# Shaping a minibinder against a Photobacterium DUF2218 protein

Our target is a DUF2218 domain-containing protein from Photobacterium.

Target sequence: MAKVHISQLHHTFQRALTDMVAGEAIEARTFKKDRGIVVLKQDVDYFIFKQFGFDNKTLTFDSVGLLKQLKKAIAKEFPRSNMAWIVHFEGVTLIETLSADHSPQPSLF

Starting binder: NEDEEEKRREEERGFRAIQRFAARYLSRVPEGSEAARRVRRALAAFLRGAEAGRYEQATEDFIKEIQKAILDIRRAAQ

This is the structural model for those sequences.
């Protein structure tokens, strides 16, 4: 688990998308971990996107659409945040296994 | 209007991503296999739901079905 300044969050996702292989996922959460964004690469240029917090949605995108969606989702879920918690996952098949940790209570606190 | 036009464009991009994924997946599995049948059924159900105006629910259902199918293949290969 690492901290990333919000101003670098979109760039962090953008860099990661170029390096991800199928089964890899990236999660960004607010400090309280009650809001966040998860991206899972399922196949070549096929990503599952999950947003939870002020909005709750699960969608699919190619890389271009995903980067556009990420910009909107970061603004929505991190409007007053200075940093985000970043976690990387490997070998993920079911995105719902990652979302089980997005409950309002922080898993670290 | 503009918000509806943007939503439609986002749905079109997502729809194309699903179609490309399904085509690629089908090219990798044996014709007539259970894996191929599951993907075809999931895609058909997605198309019906999207045409009925239930795009987000259809997308979630498609994601769940495909992830289950992939998991079943991995478990069978172990």
């Amino acid at each position: 688990m690492a901290k990333v300044h919000i101003s670098q969050l979109h760039h962090t996702f953008q860099r990661a998308l170029t390096d991800m292989v199928a089964g890899e996922a990236i999660e960004a959460r607010t400090f309280k971990k009650d809001r966040g964004i998860v991206v899972l690469k399922q196949d070549v240029d096929y990503f599952i996107f999950k947003q939870f917090g002020f909005d709750n949605k699960t969608l699919t995108f190619d890389s271009v659409g995903l980067l556009k969606q990420l910009k909107k989702a970061i603004a929505k879920e991190f409007p007053r945040s200075n940093m985000a918690w970043i976690v990387h996952f490997e070998g993920v098949t079911l995105i719902e296994t990652l979302s089980a940790d997005h409950s309002p209570q922080p898993s670290l606190f | 209007n503009e918000d509806e036009e943007e939503k439609r464009r986002e749905e079109e991009r997502g729809f194309r991503a699903i179609q490309r994924f399904a085509a690629r997946y089908l090219s990798r599995v044996p014709e007539g296999s259970e894996a191929a049948r599951r993907v075809r059924r999931a895609l058909a159900a997605f198309l019906r739901g999207a045409e009925a105006g239930r795009y987000e629910q259809a997308t979630e259902d498609f994601i769940k079905e495909i992830q289950k199918a992939i998991l079943d293949i991995r478990r069978a290969a172990q």

Every structure and outcome we discuss comes from computation, with nothing measured at the bench.

## Helix 1 and helix 3 against the target

We begin with the binder mutation I18V, and predicted binding is reduced. I18, on helix 1, rests against target T60, whereas valine only grazes T60 and Y46. Isoleucine's extra carbon probably supplies useful reach, so the starting design remains the current lead.

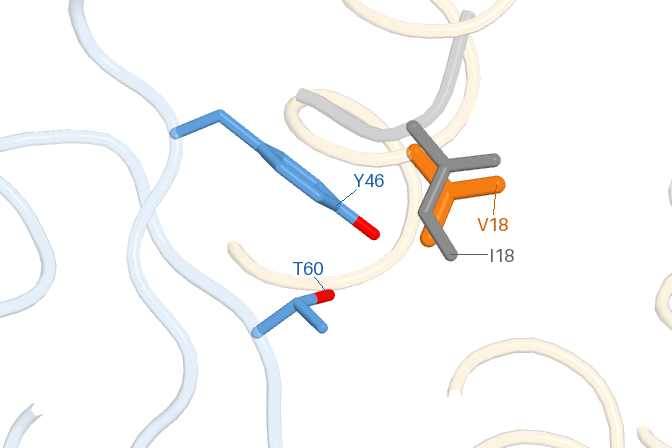
I18V beside target Y46 and T60, with the old side chain gray, the new one orange and the target's residues blue. The close-ups each come from a single predicted structure, whose polar contacts are dashed; the text follows the consensus of the predictions, so the two can differ.

Next, E10R with A17G is predicted to bind far worse. On helix 1, E10 forms a salt bridge with target K72, and A17 sits against target Y46 and F61. The mutant cannot be placed reliably. Charge repulsion and a glycine-loosened helix are both plausible causes, and we cannot separate them.

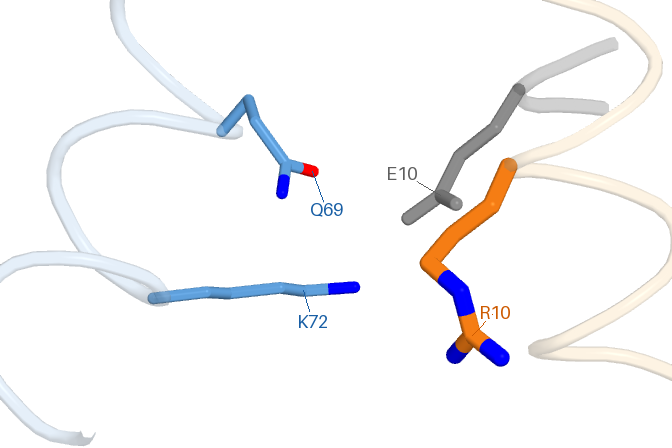
E10R with target Q69 and K72.

When E10K is paired with L71G, computed binding goes down sharply. The mutations remove the acidic partner of target K72 and a helix 3 leucine that covers target loop residues T93 and L94. No dependable arrangement emerges, and either loss could be responsible.

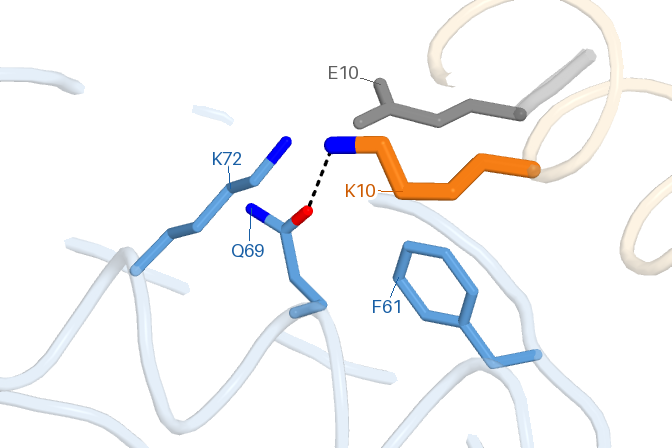
E10K with target F61, Q69 and K72.

F21M, on helix 1, is predicted to be very harmful. Phenylalanine lies against target D43 and Y46, while methionine keeps only Y46, and binder Q67 loses its hydrogen bond to target Q42. A flat, rigid ring seems to suit this surface better than a flexible chain.

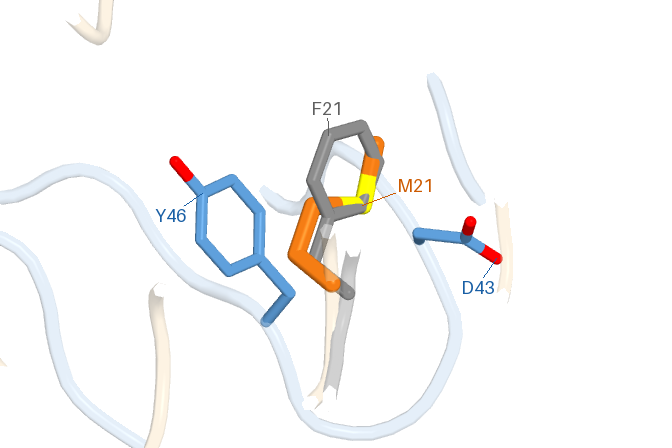
F21M beside target D43 and Y46.

On helix 3, I63W with L71Q greatly reduces predicted binding. I63 normally nestles against target I48 and T60, and L71 against T93 and L94. The mutant's placement is uncertain, but tryptophan may crowd the target's strands while glutamine gives up hydrophobic contact with its loop.

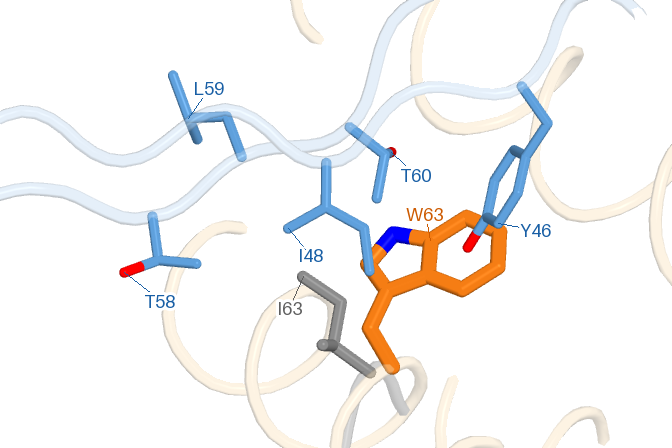
I63W laid onto the earlier design's pose, with target Y46, I48, T58, L59 and T60.

With R28N, computed binding goes down. This helix 1 arginine pairs with target D43, but the shorter, neutral asparagine finds no lasting partner. The missing salt bridge is the likely cost.

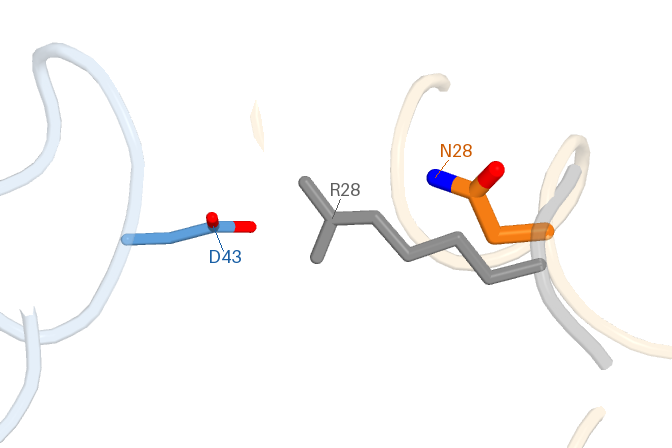
R28N near target D43.

The mutant carrying R13E and I63L is predicted to bind much worse. R13 lies near the similarly charged target K68, so reversing its charge looks reasonable, and leucine is merely an isomer of the isoleucine touching target I48 and T60. Yet the model settles on no trustworthy complex, leaving the cause unresolved.

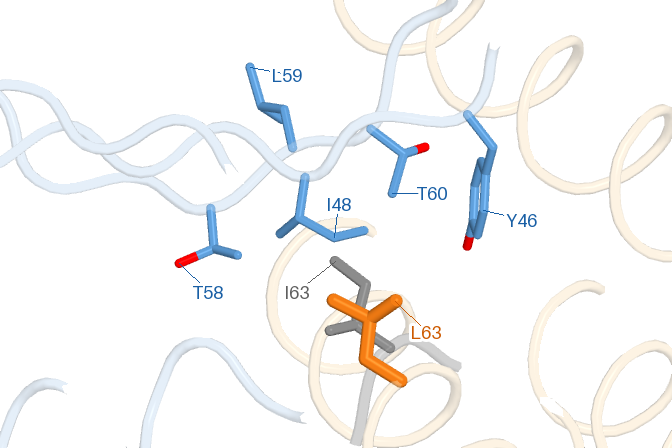
I63L among target Y46, I48, T58, L59 and T60.

Q67M alone sends computed binding steeply down. From helix 3, Q67 hydrogen-bonds to target Q42 and the backbone of T93 and I95, while leaning on I48, T93 and L94. Methionine is similar in size but lacks the amide, which may explain why this mutant has no well-defined position on the target.

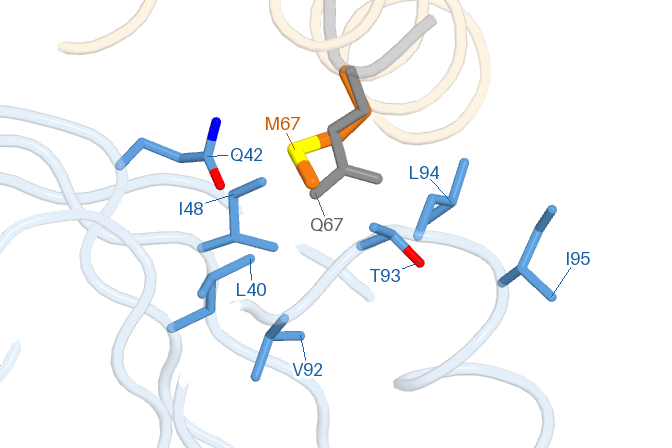
Q67M with target L40, Q42, I48, V92, T93, L94 and I95.

## Around the target's strands and the T93 loop

Still working from the starting design, we come to A17V, and predicted binding is greatly improved. Valine keeps alanine's contacts with target Y46 and F61 and also reaches D62. Binder I63 gains contact with target T58 and L59, although Q67 loses its hydrogen bond to target Q42. The larger side chain probably fills spare room beside the aromatic rings. This mutant becomes the current lead.

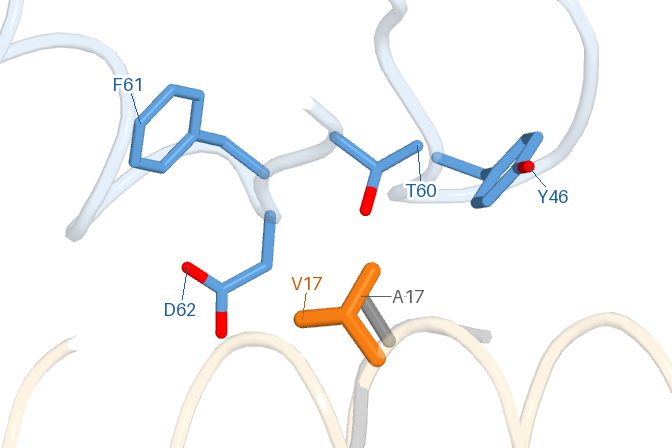
A17V with target Y46, T60, F61 and D62.

Adding K68R and I73A on helix 3 is predicted to be helpful. Binder residue 68 only brushes target L94 before and after, and residue 73 has no persistent target contact. The benefit may be indirect: binder R24 gains a hydrogen bond to the backbone of target V44, and Q67 settles against target Q42. We cannot credit either mutation alone, and both go forward.

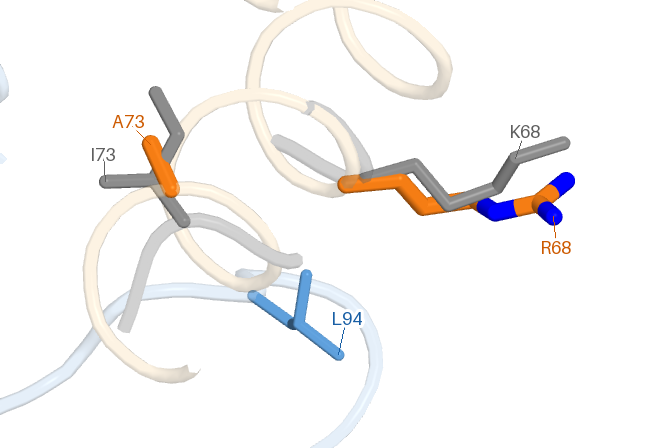
K68R and I73A, shown with target L94.

I63P with I70L is predicted to be very harmful. Residue 70 still touches target Q42, but proline at 63 keeps only target I48 and T58, giving up L59 and T60. Binder I18, T59 and Q67 lose packing too. Proline tends to distort helices, which could account for such widespread changes.

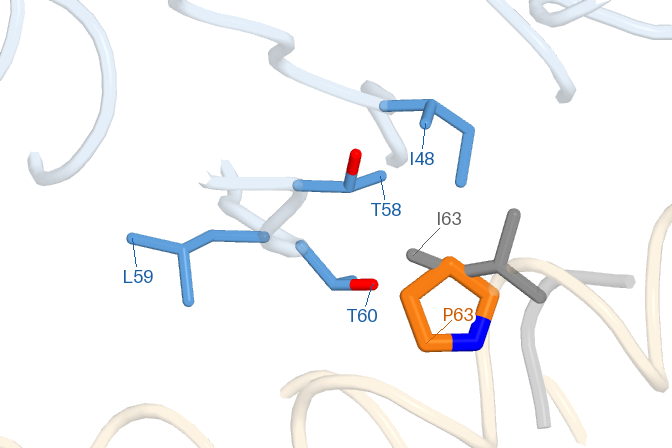
I63P with target I48, T58, L59 and T60.

For T59Y with Q67F, predicted binding is strongly reduced. In the current lead, binder T59 meets target L59, and Q67 hydrogen-bonds to the target backbone at T93 and I95. Both replacements are bulky, and phenylalanine cannot form those bonds, but without a reliable structure these remain possible explanations.

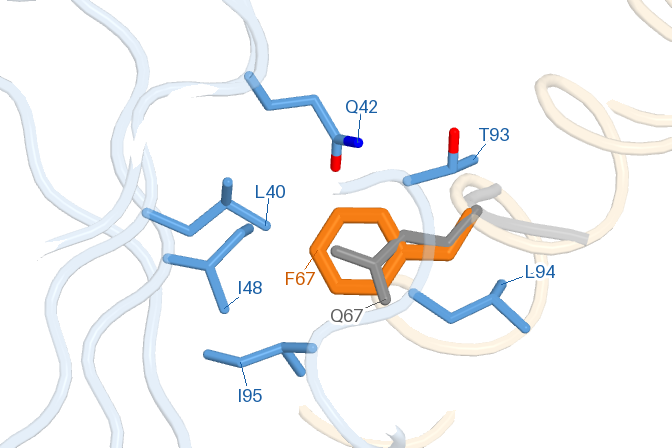
Q67F laid onto the earlier design's pose, with target L40, Q42, I48, T93, L94 and I95.

R74K leaves predicted binding essentially unchanged. Near the end of helix 3, lysine preserves arginine's hydrogen bond to target T93, although binder L71 slips away from that residue. Either long donor appears adequate, and the current lead keeps R74.

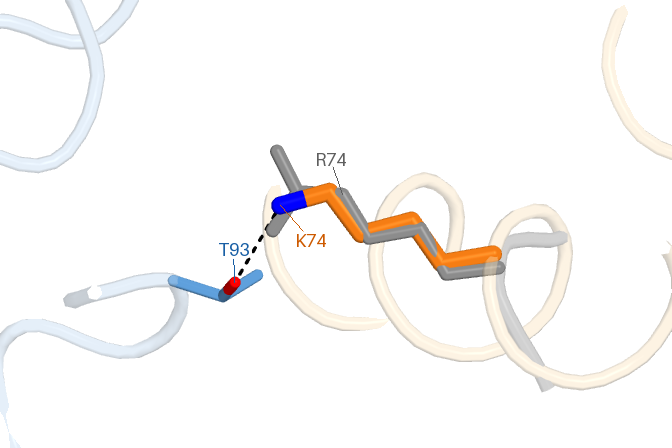
R74K beside target T93.

Combining V17G with R74A makes computed binding go down a long way. Glycine gives up valine's packing against target Y46, F61 and D62, retaining just a glancing touch on Y46, and alanine loses the hydrogen bond to target T93. Binder I18, Q67 and I70 also shed contacts. This fits a need for bulk at 17, though the change at 74 may contribute.

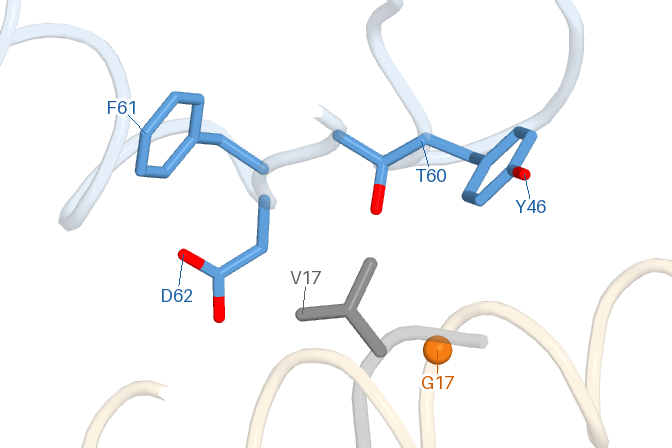
V17G with target Y46, T60, F61 and D62.

## The surface around target Q42

The mutant with F15K on helix 1 and I66T on helix 3 is predicted to bind better. Neither original residue touches the target consistently, and afterwards only T66 skims target Q42. Binder R24 actually loses its hydrogen bond to target V44, and Q67 and I70 lose packing against target Q42. The contacts do not explain the gain, but both mutations join the current lead.

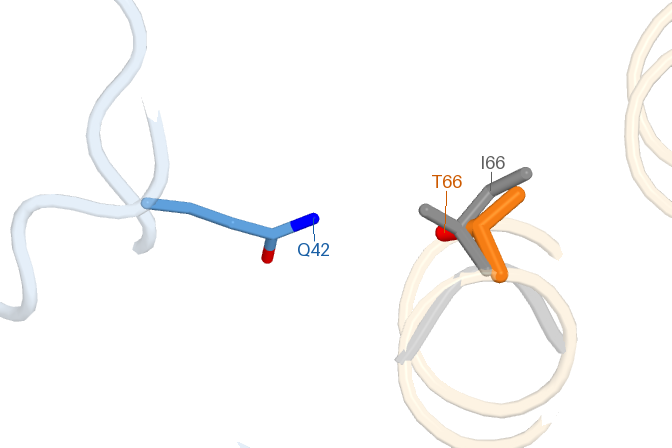
I66T near target Q42.

I63W, now on its own, is predicted to bind far worse. Tryptophan keeps target I48 and T60, reaches Q42 and even hydrogen-bonds to T60, but it leaves T58 and L59. Despite some new contacts on helix 1, binder V17 parts from target D62, R24 from target V44, and Q67 from the backbone of target T93. The large ring seems to shift the whole fit.

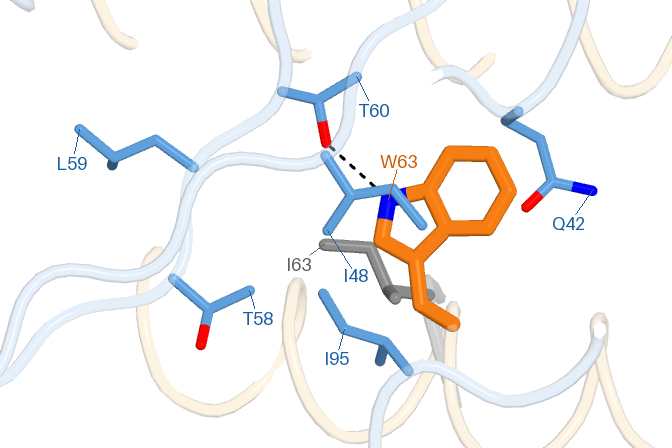
I63W with target Q42, I48, T58, L59, T60 and I95.

Together, R13K and F21L greatly reduce predicted binding. In the current lead, R13 forms a salt bridge with target D62, which lysine does not maintain. Leucine only grazes target Q42 and Y46, whereas phenylalanine rested on D43 and Y46. Among other shifts, binder E6 loses its salt bridge with target K68. The result agrees with a preference for the ring at 21, though both mutations may matter.

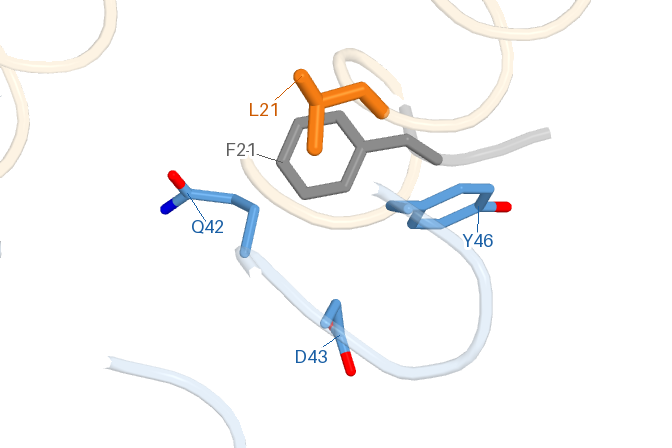
F21L beside target Q42, D43 and Y46.

## The interface as a whole

The best design carries F15K, A17V, I66T, K68R and I73A. It is predicted to bind far better than the start, and its interface is modelled with confidence.

Final binder: NEDEEEKRREEERGKRVIQRFAARYLSRVPEGSEAARRVRRALAAFLRGAEAGRYEQATEDFIKETQRAILDARRAAQ

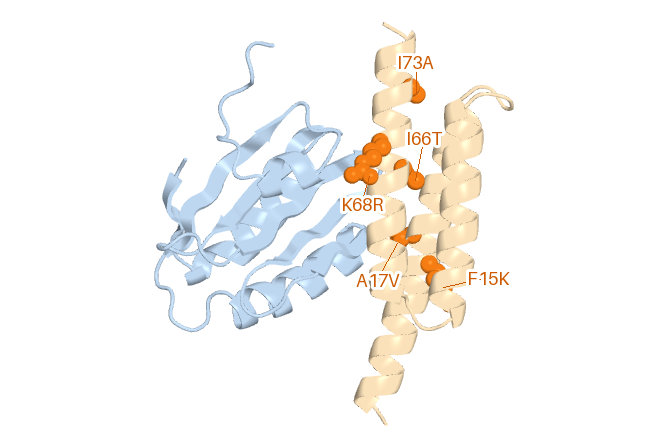
The final complex, with the target pale blue, the binder pale orange and side chains that differ from the start as orange spheres.

So what does this target want? The predictions favor closely fitted hydrophobic side chains across its strands: valine at binder position 17 against target Y46 and F61, isoleucine at 18 against T60, phenylalanine at 21 over D43 and Y46, and isoleucine at 63 across I48, T58, L59 and T60. Beside the target's T93 loop, they favor glutamine at 67 for backbone hydrogen bonds. The best design also keeps leucine at 71 and a long donor at 74, where arginine or lysine serves.

Around that core, the modelled charges are complementary. Binder R28 pairs with target D43, and this is the salt bridge best supported by a single mutation. Binder E6, E10, R13 and R68 pair with target K68, K72, D62 and E96, respectively.

The predictions argue against shortening 18 or 28, removing the ring at 21 or the amide at 67, and placing tryptophan at 63. Glycine or proline in the contacting helices and positive charge at 10 also look unfavorable, although that evidence comes only from paired mutations.